# Shaping a nanobody against a Sinomonas helicase-associated domain

A helical tryptophan, touched by several nanobody side chains, marks this site on a helicase-associated domain-containing protein from Sinomonas.

Target sequence: MDEVMRQRMAREITGLPEPKQPEDQFARILHALADFHERHDRVPEWNAEEASESWLGAWLEAQRAAERSGTLPESRSRMIEEILGAHWA

Starting nanobody: QVQLQESGGGLVQAGGSLRLSCAASGSIDSFYLMGWYRQAPGKEREFVATIFSDGSTAYADSVKGRFTISRDNAKNTVYLQMNSLKPEDTAVYYCAVMEENSPDFDDALDYWGQGTQVTVSS

This is the structural model for those sequences.
């Protein structure tokens, strides 16, 4: 029984969703972006056939839209820039 | 287990609007994303729109400006408002959720609904 199964059982018993910190989730997805970029030397595409790449590509596109509209926090923008370079948006 | 049920599909004339809903049964403590894909007969499944837990969104180019994804914070329900519908929007629309059940994004479990038919007549 792994951590995922224990969390699911706890949620079902209490009936309350466990809150998640936005910074923790951002870091987990950012890590996946970094791993993808290291393995493939390209960005993930939101229209990829494989769902995992498509989701990651959609996430990146959401960050680009936020950067262009001025709503992406500067710390998040810097973290993405460190992975993808200065013109990532 | 999480089960997703789409609703709100139907027949509409070009230029019309529909609002799709996707309700989760069961418990979702946390998610990375909720979103919509669509598949027309004889075509591959196509990304439509995604909303992430921080509220950020992404859209396929073919639907930008016409479709809006949103989430009800009090419920695990996601909506797709579809305006200015075109015959090429005709498809079965699938709701999807990626649960945050692993610290590794690539290992997260995803769930898919049964689909709801949208038909746009010219």
């Amino acid at each position: 029984m792994d951590e995922v199964m224990r969390q699911r059982m706890a949620r079902e018993i209490t009936g309350l969703p466990e809150p998640k910190q936005p910074e923790d989730q951002f870091a987990r997805i950012l890590h996946a972006l970094a791993d993808f970029h290291e393995r493939h030397d390209r960005v993930p595409e939101w229209n990829a056939e494989e769902a995992s790449e498509s989701w990651l590509g959609a996430w990146l596109e959401a960050q680009r839209a936020a950067e262009r509209s001025g709503t992406l926090p500067e710390s998040r923008s810097r973290m993405i820039e460190e992975i993808l370079g200065a013109h990532w948006a | 287990q999480v089960q997703l049920q789409e609703s709100g599909g139907g027949l509409v004339q070009a230029g019309g609007s529909l609002r799709l809903s996707c309700a989760a049964s069961g418990s979702i403590d946390s998610f990375y994303l909720m979103g919509w894909y669509r598949q027309a007969p004889g075509k591959e499944r196509e990304f439509v729109a995604t909303i992430f837990s921080d509220g950020s969104t992404a859209y396929a180019d073919s639907v930008k400006g016409r479709f809006t994804i949103s989430r009800d914070n009090a419920k695990n329900t996601v909506y797709l408002q579809m305006n200015s519908l075109k015959p090429e929007d005709t498809a079965v629309y699938y709701c999807a959720v990626m649960e945050e059940n692993s610290p590794d994004f690539d290992d997260a479990l995803d769930y898919w609904g049964q689909g709801t038919q949208v038909t746009v007549s010219s």

Every structure here is modelled, and every outcome is a prediction from that model rather than a measurement. Numbering is sequential along each chain, not an antibody scheme, and all edits are to the binder.

## Glycine in place of Leu33

Leu33 in CDR1 rests against target Trp55. What happens when glycine removes its side chain?

The edit is predicted to be beneficial and is carried forward. Gly33 only grazes Trp55, but binder Thr50 and Phe52 now reach that ring, while binder Ala96 and Trp112 leave it. Removing bulk probably lets the tryptophan settle differently.

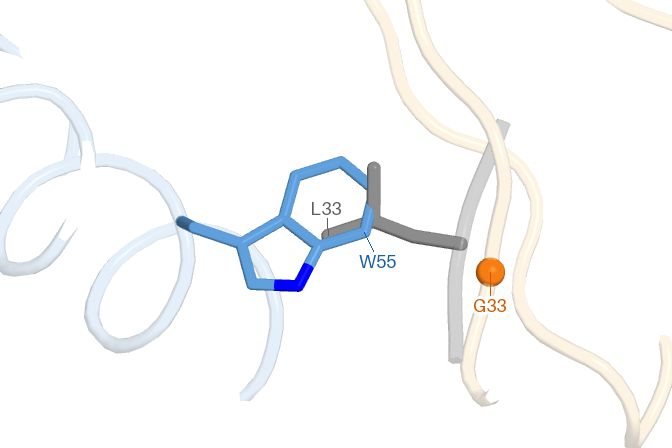
Glycine in place of Leu33 beside target Trp55, with the old side chain gray, the new residue orange and the target blue. Each close-up shows one of several predicted models, with close polar atoms joined by dashes; the text counts only contacts that most of the models share.

## Asparagine in place of Tyr32

Tyr32 in CDR1 lies against target Gln25, Arg28 and Ile29. How does asparagine compare?

The predicted effect is strongly negative. Asn32 keeps only Ile29, suggesting that a small neutral amide offers little in exchange for the ring's packing.

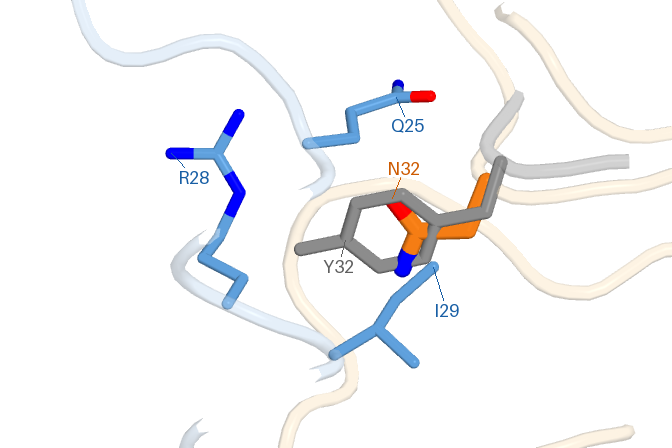
Asparagine in place of Tyr32, with target Gln25, Arg28 and Ile29.

## Tyrosine in place of Gly33, glutamine in place of Ser53

Gly33 grazes target Trp55, and Ser53 in CDR2 hydrogen-bonds to target Gln25. What if both grow?

This mutant is predicted to be highly deleterious. The binder shifts, Tyr33 meets Trp55, and Gln53 loses the hydrogen bond. Either crowding or the missing bond could be responsible.

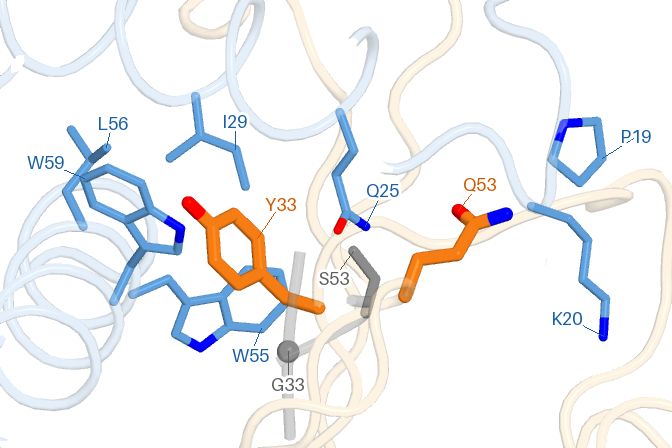
Tyrosine in place of Gly33 and glutamine in place of Ser53, with target Lys20, Gln25 and Trp55.

## Histidine in place of Tyr32, leucine in place of Gly33

Tyr32 covers target Gln25, Arg28 and Ile29, while Gly33 skims target Trp55. How does changing both neighbours play out?

A large negative effect is predicted. Leu33 contacts Trp55 in a shifted pose, His32 merely brushes Gln25, and binder Phe52 leaves Trp55. Both edits may contribute.

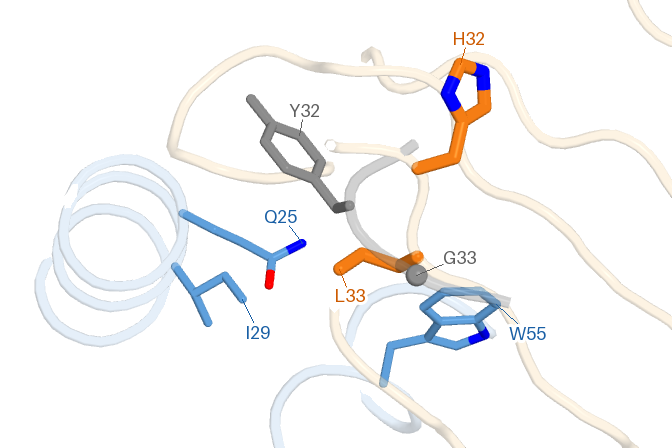
Histidine in place of Tyr32 and leucine in place of Gly33 near target Gln25 and Trp55, with the old binder overlaid on the new pose.

## Tyrosine in place of Asp54

Asp54 in CDR2 forms a salt bridge with target Arg76. What does trading charge for a ring do?

The trade is predicted to be strongly deleterious. Tyr54 touches target Pro22 and hydrogen-bonds to target Trp59, but these contacts apparently cannot replace the charge pair.

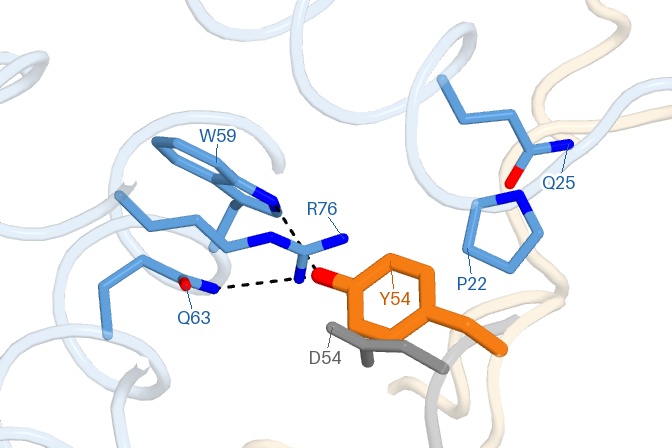
Tyrosine in place of Asp54, with target Pro22, Trp59 and Arg76.

## Phenylalanine in place of Tyr32, glycine in place of Asp54

Tyr32 meets target Gln25, Arg28 and Ile29, and Asp54 pairs with target Arg76. What follows from trimming both?

The predicted effect is negative. Phe32 lies against target Ile29, Trp55 and Trp59, while Gly54 has no lasting contact. The lost salt bridge is a plausible cause, though not isolated here.

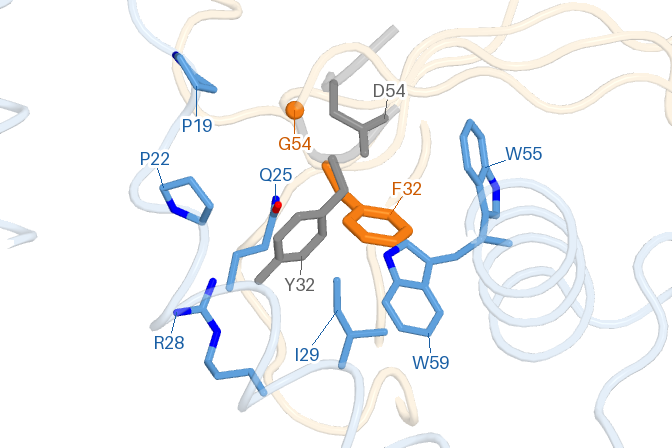
Phenylalanine in place of Tyr32 and glycine in place of Asp54, with target Ile29, Trp55 and Trp59.

## Tyrosine in place of Ala58

Binder Ala58 in CDR2 touches the target's own Ala58. How does a much larger residue fare?

It is predicted to be neutral, so the running best stands. The pose shifts and Tyr58 spans target Trp46, Ala58 and Glu61. The contacts do not explain why broader packing brings no gain.

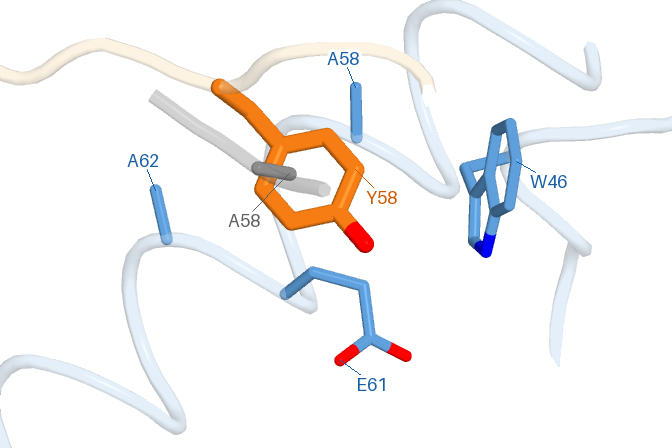
Tyrosine in place of binder Ala58, with target Trp46, Ala58 and Glu61.

## Leucine in place of both Ser30 and Asp54

Ser30 in CDR1 brushes target Gln25, and Asp54 bridges to target Arg76. What do two hydrophobic replacements bring?

They are predicted to be highly deleterious. The binder cannot be placed reliably, so blaming the lost charge remains conjecture.

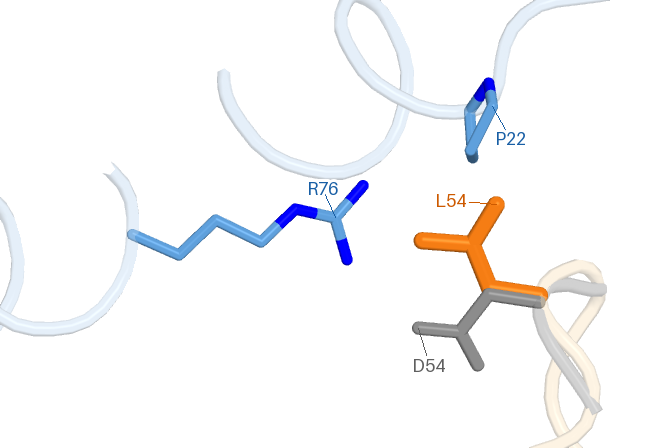
Leucine in place of Asp54, overlaid on the earlier pose, with target Pro22 and Arg76.

## Methionine in place of Gly33, tyrosine in place of Ser56

Gly33 scarcely reaches target Trp55, and Ser56 in CDR2 skims target Ala62 and Gln63. What if both are enlarged?

The prediction is strongly negative. Tyr56 contacts target Ala66 and Leu72 and hydrogen-bonds to the backbone of target Thr71. Met33 meets Trp55 as binder Thr50 and Phe52 lose it, which suggests that methionine gets in their way.

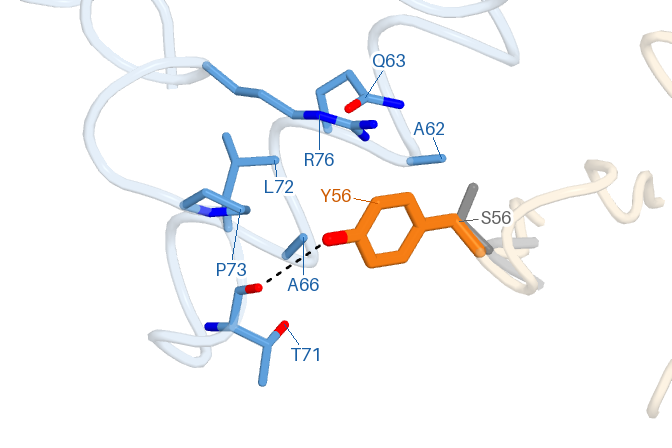
Tyrosine in place of Ser56, with target Ala66, Thr71 and Leu72.

## Aspartate in place of Gly33, tyrosine in place of Leu109

Gly33 sits near target Trp55, while Leu109 in CDR3 touches both that ring and target Ala51. How do more polar residues fare?

Together they are predicted to be very deleterious. The binder moves, Asp33 finds no stable partner, Tyr109 only grazes Ala51, and CDR1 loses contacts. A charge beside the tryptophan may be costly to bury.

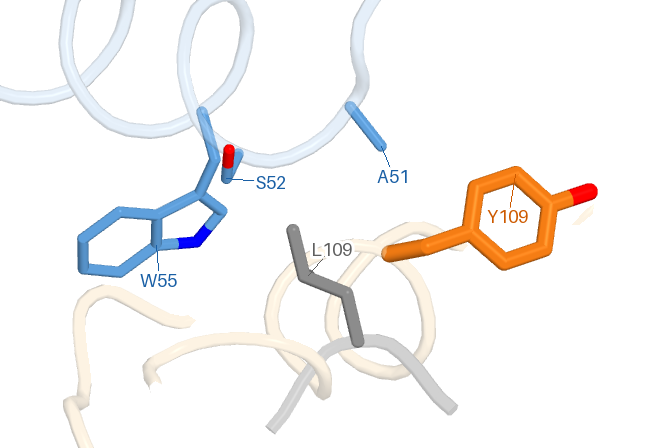
Tyrosine in place of Leu109, with target Ala51, Ser52 and Trp55.

## Aspartate in place of Tyr32, arginine in place of Met98

Tyr32 lies against target Gln25, Arg28 and Ile29, and Met98 in CDR3 against target Trp55. What happens when both become charged?

The predicted effect is positive, and this mutant becomes the running best. Asp32 forms a salt bridge with Arg28, while Arg98 keeps the Trp55 contact and hydrogen-bonds to target Ser52. Binder Lys64 also pairs with target Glu61. Aspartate supplies a charge that asparagine lacked, but neither edit can be credited alone.

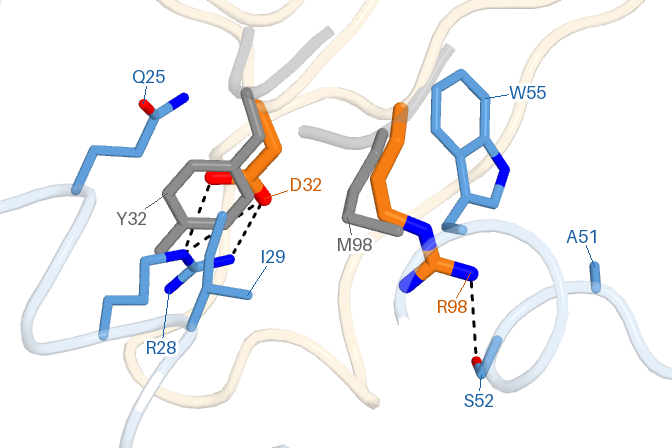
Aspartate in place of Tyr32 and arginine in place of Met98, with target Arg28, Ser52 and Trp55.

## Isoleucine in place of both Phe52 and Ala96

Phe52 in CDR2 nestles among target Trp55, Ala58, Trp59 and Ala62, while Ala96 in CDR3 grazes Trp55. How do branched side chains compare?

They are predicted to be strongly deleterious. Ile96 reaches Trp55, but Ile52 retains only Trp59, and the bridge to target Arg76 disappears. A flat ring probably covers this helix better.

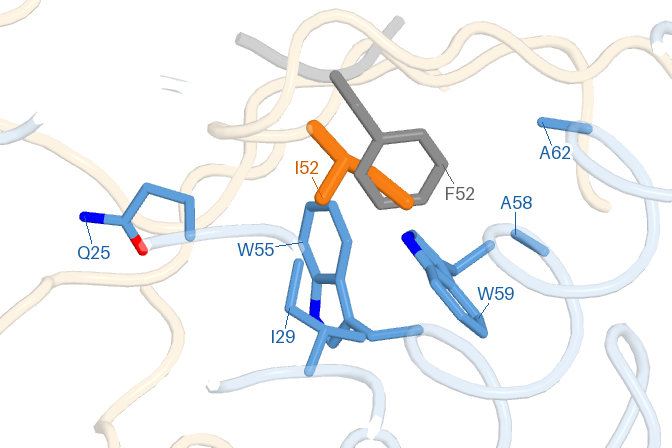
Isoleucine in place of Phe52, with target Trp55, Ala58, Trp59 and Ala62.

## Alanine in place of Gly33, isoleucine in place of Ala58

Gly33 skims target Trp55, and binder Ala58 now touches target Ala58, Glu61 and Ala62. What does extra hydrocarbon at both do?

The predicted effect is large and negative. No dependable pose emerges, so contacts cannot explain the result.

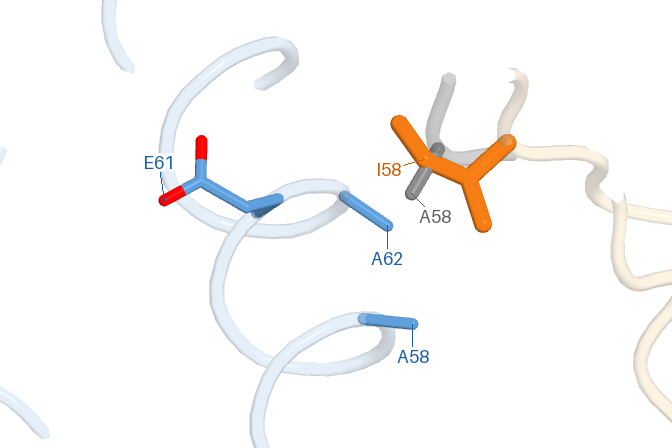
Isoleucine in place of binder Ala58, with target Ala58, Glu61 and Ala62.

## Lysine in place of Arg98, asparagine in place of Phe105

Arg98 engages target Ser52 and Trp55, and Phe105 in CDR3 contacts target Arg28, Ile29, Ala32, Trp55 and Leu56. What comes of replacing both?

The mutant is predicted to be deleterious. In a shifted pose, Lys98 keeps Trp55 but loses Ser52, and Asn105 has no persistent contact. A small amide probably suits this largely hydrophobic patch poorly.

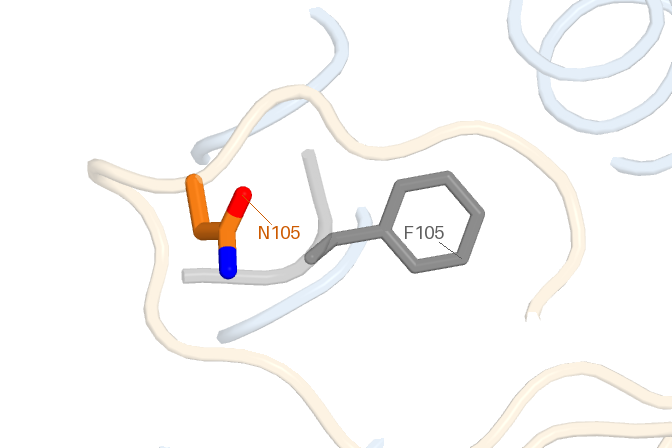
Asparagine in place of Phe105, with the old binder overlaid on the new pose and no target residue near enough to draw.

## Tyrosine in place of Asp32, glycine in place of Asp110

Asp32 pairs with target Arg28, and Asp110 in CDR3 hydrogen-bonds to target Trp55. What if the original tyrosine returns alongside a glycine?

A strongly negative effect is predicted. Tyr32 touches only target Ile29, Gly110 holds no contact, and binder Arg98 loses its bond to target Ser52. These polar links may support one another.

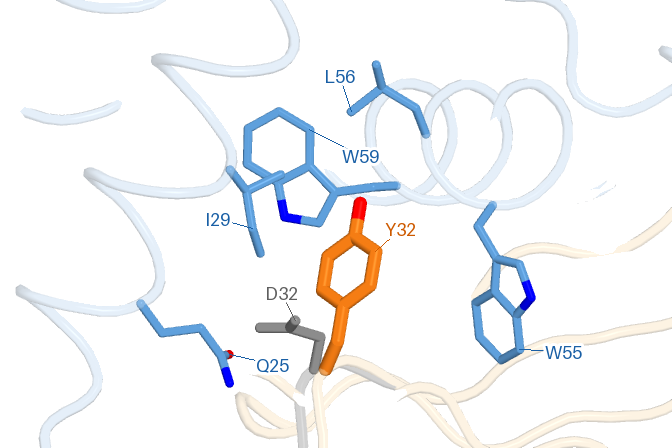
Tyrosine in place of Asp32 near target Gln25, Ile29 and Trp55, with the old binder overlaid on the new pose.

## Serine in place of Glu100, aspartate in place of Ser102

In CDR3, Glu100 rests against target Lys20 and Arg28, and Ser102 makes a backbone hydrogen bond to Arg28. What does moving the negative charge along the loop do?

The pair is predicted to be beneficial and is kept. Ser100 hydrogen-bonds to Lys20, while Asp102 only brushes Arg28 and binder Asp104 loses its backbone bond to that arginine. The new bond may help, but the contacts do not fully explain the gain.

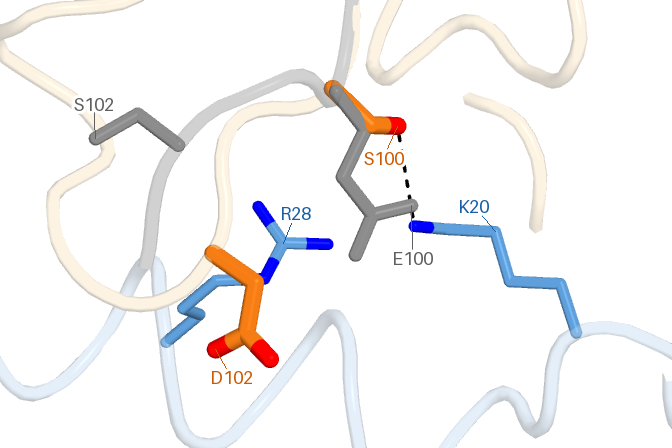
Serine in place of Glu100 and aspartate in place of Ser102, with target Lys20 and Arg28.

## What this target wants

The overall best carries Asp32, Gly33, Arg98, Ser100 and Asp102, and is predicted to bind far better than the start.

Final nanobody: QVQLQESGGGLVQAGGSLRLSCAASGSIDSFDGMGWYRQAPGKEREFVATIFSDGSTAYADSVKGRFTISRDNAKNTVYLQMNSLKPEDTAVYYCAVRESNDPDFDDALDYWGQGTQVTVSS

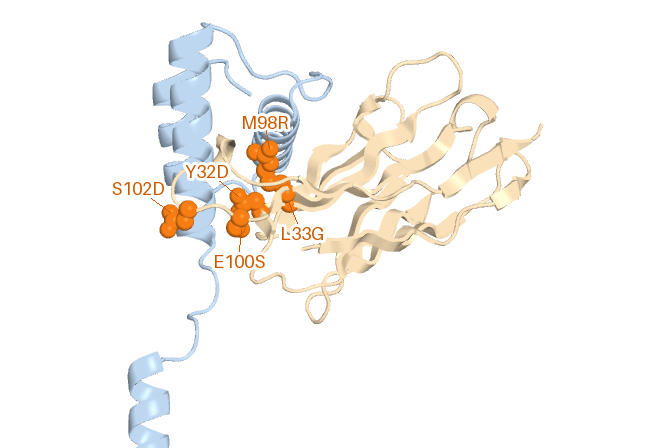
The final complex, with the target pale blue, the binder pale orange and side chains that differ from the start as orange spheres.

The predictions favor room for target Trp55, with glycine at binder position 33 and packing supplied by binder Thr50, Arg98 and Phe105. They also favor aromatic rings at binder positions 52 and 105, although that evidence comes from paired edits.

Around this core, the preferred design matches polar partners: binder Asp54 with target Arg76, binder Asp32 with target Arg28, and hydrogen bonds from binder Ser53, Arg98, Ser100 and Asp110 to target Gln25, Ser52, Lys20 and Trp55, respectively. Among these, only Asp54 is supported by a single edit.

The predictions argue against filling position 33, removing the charge at 54, or putting a small neutral amide at 32, and they do not reward bulk merely for touching more of the target.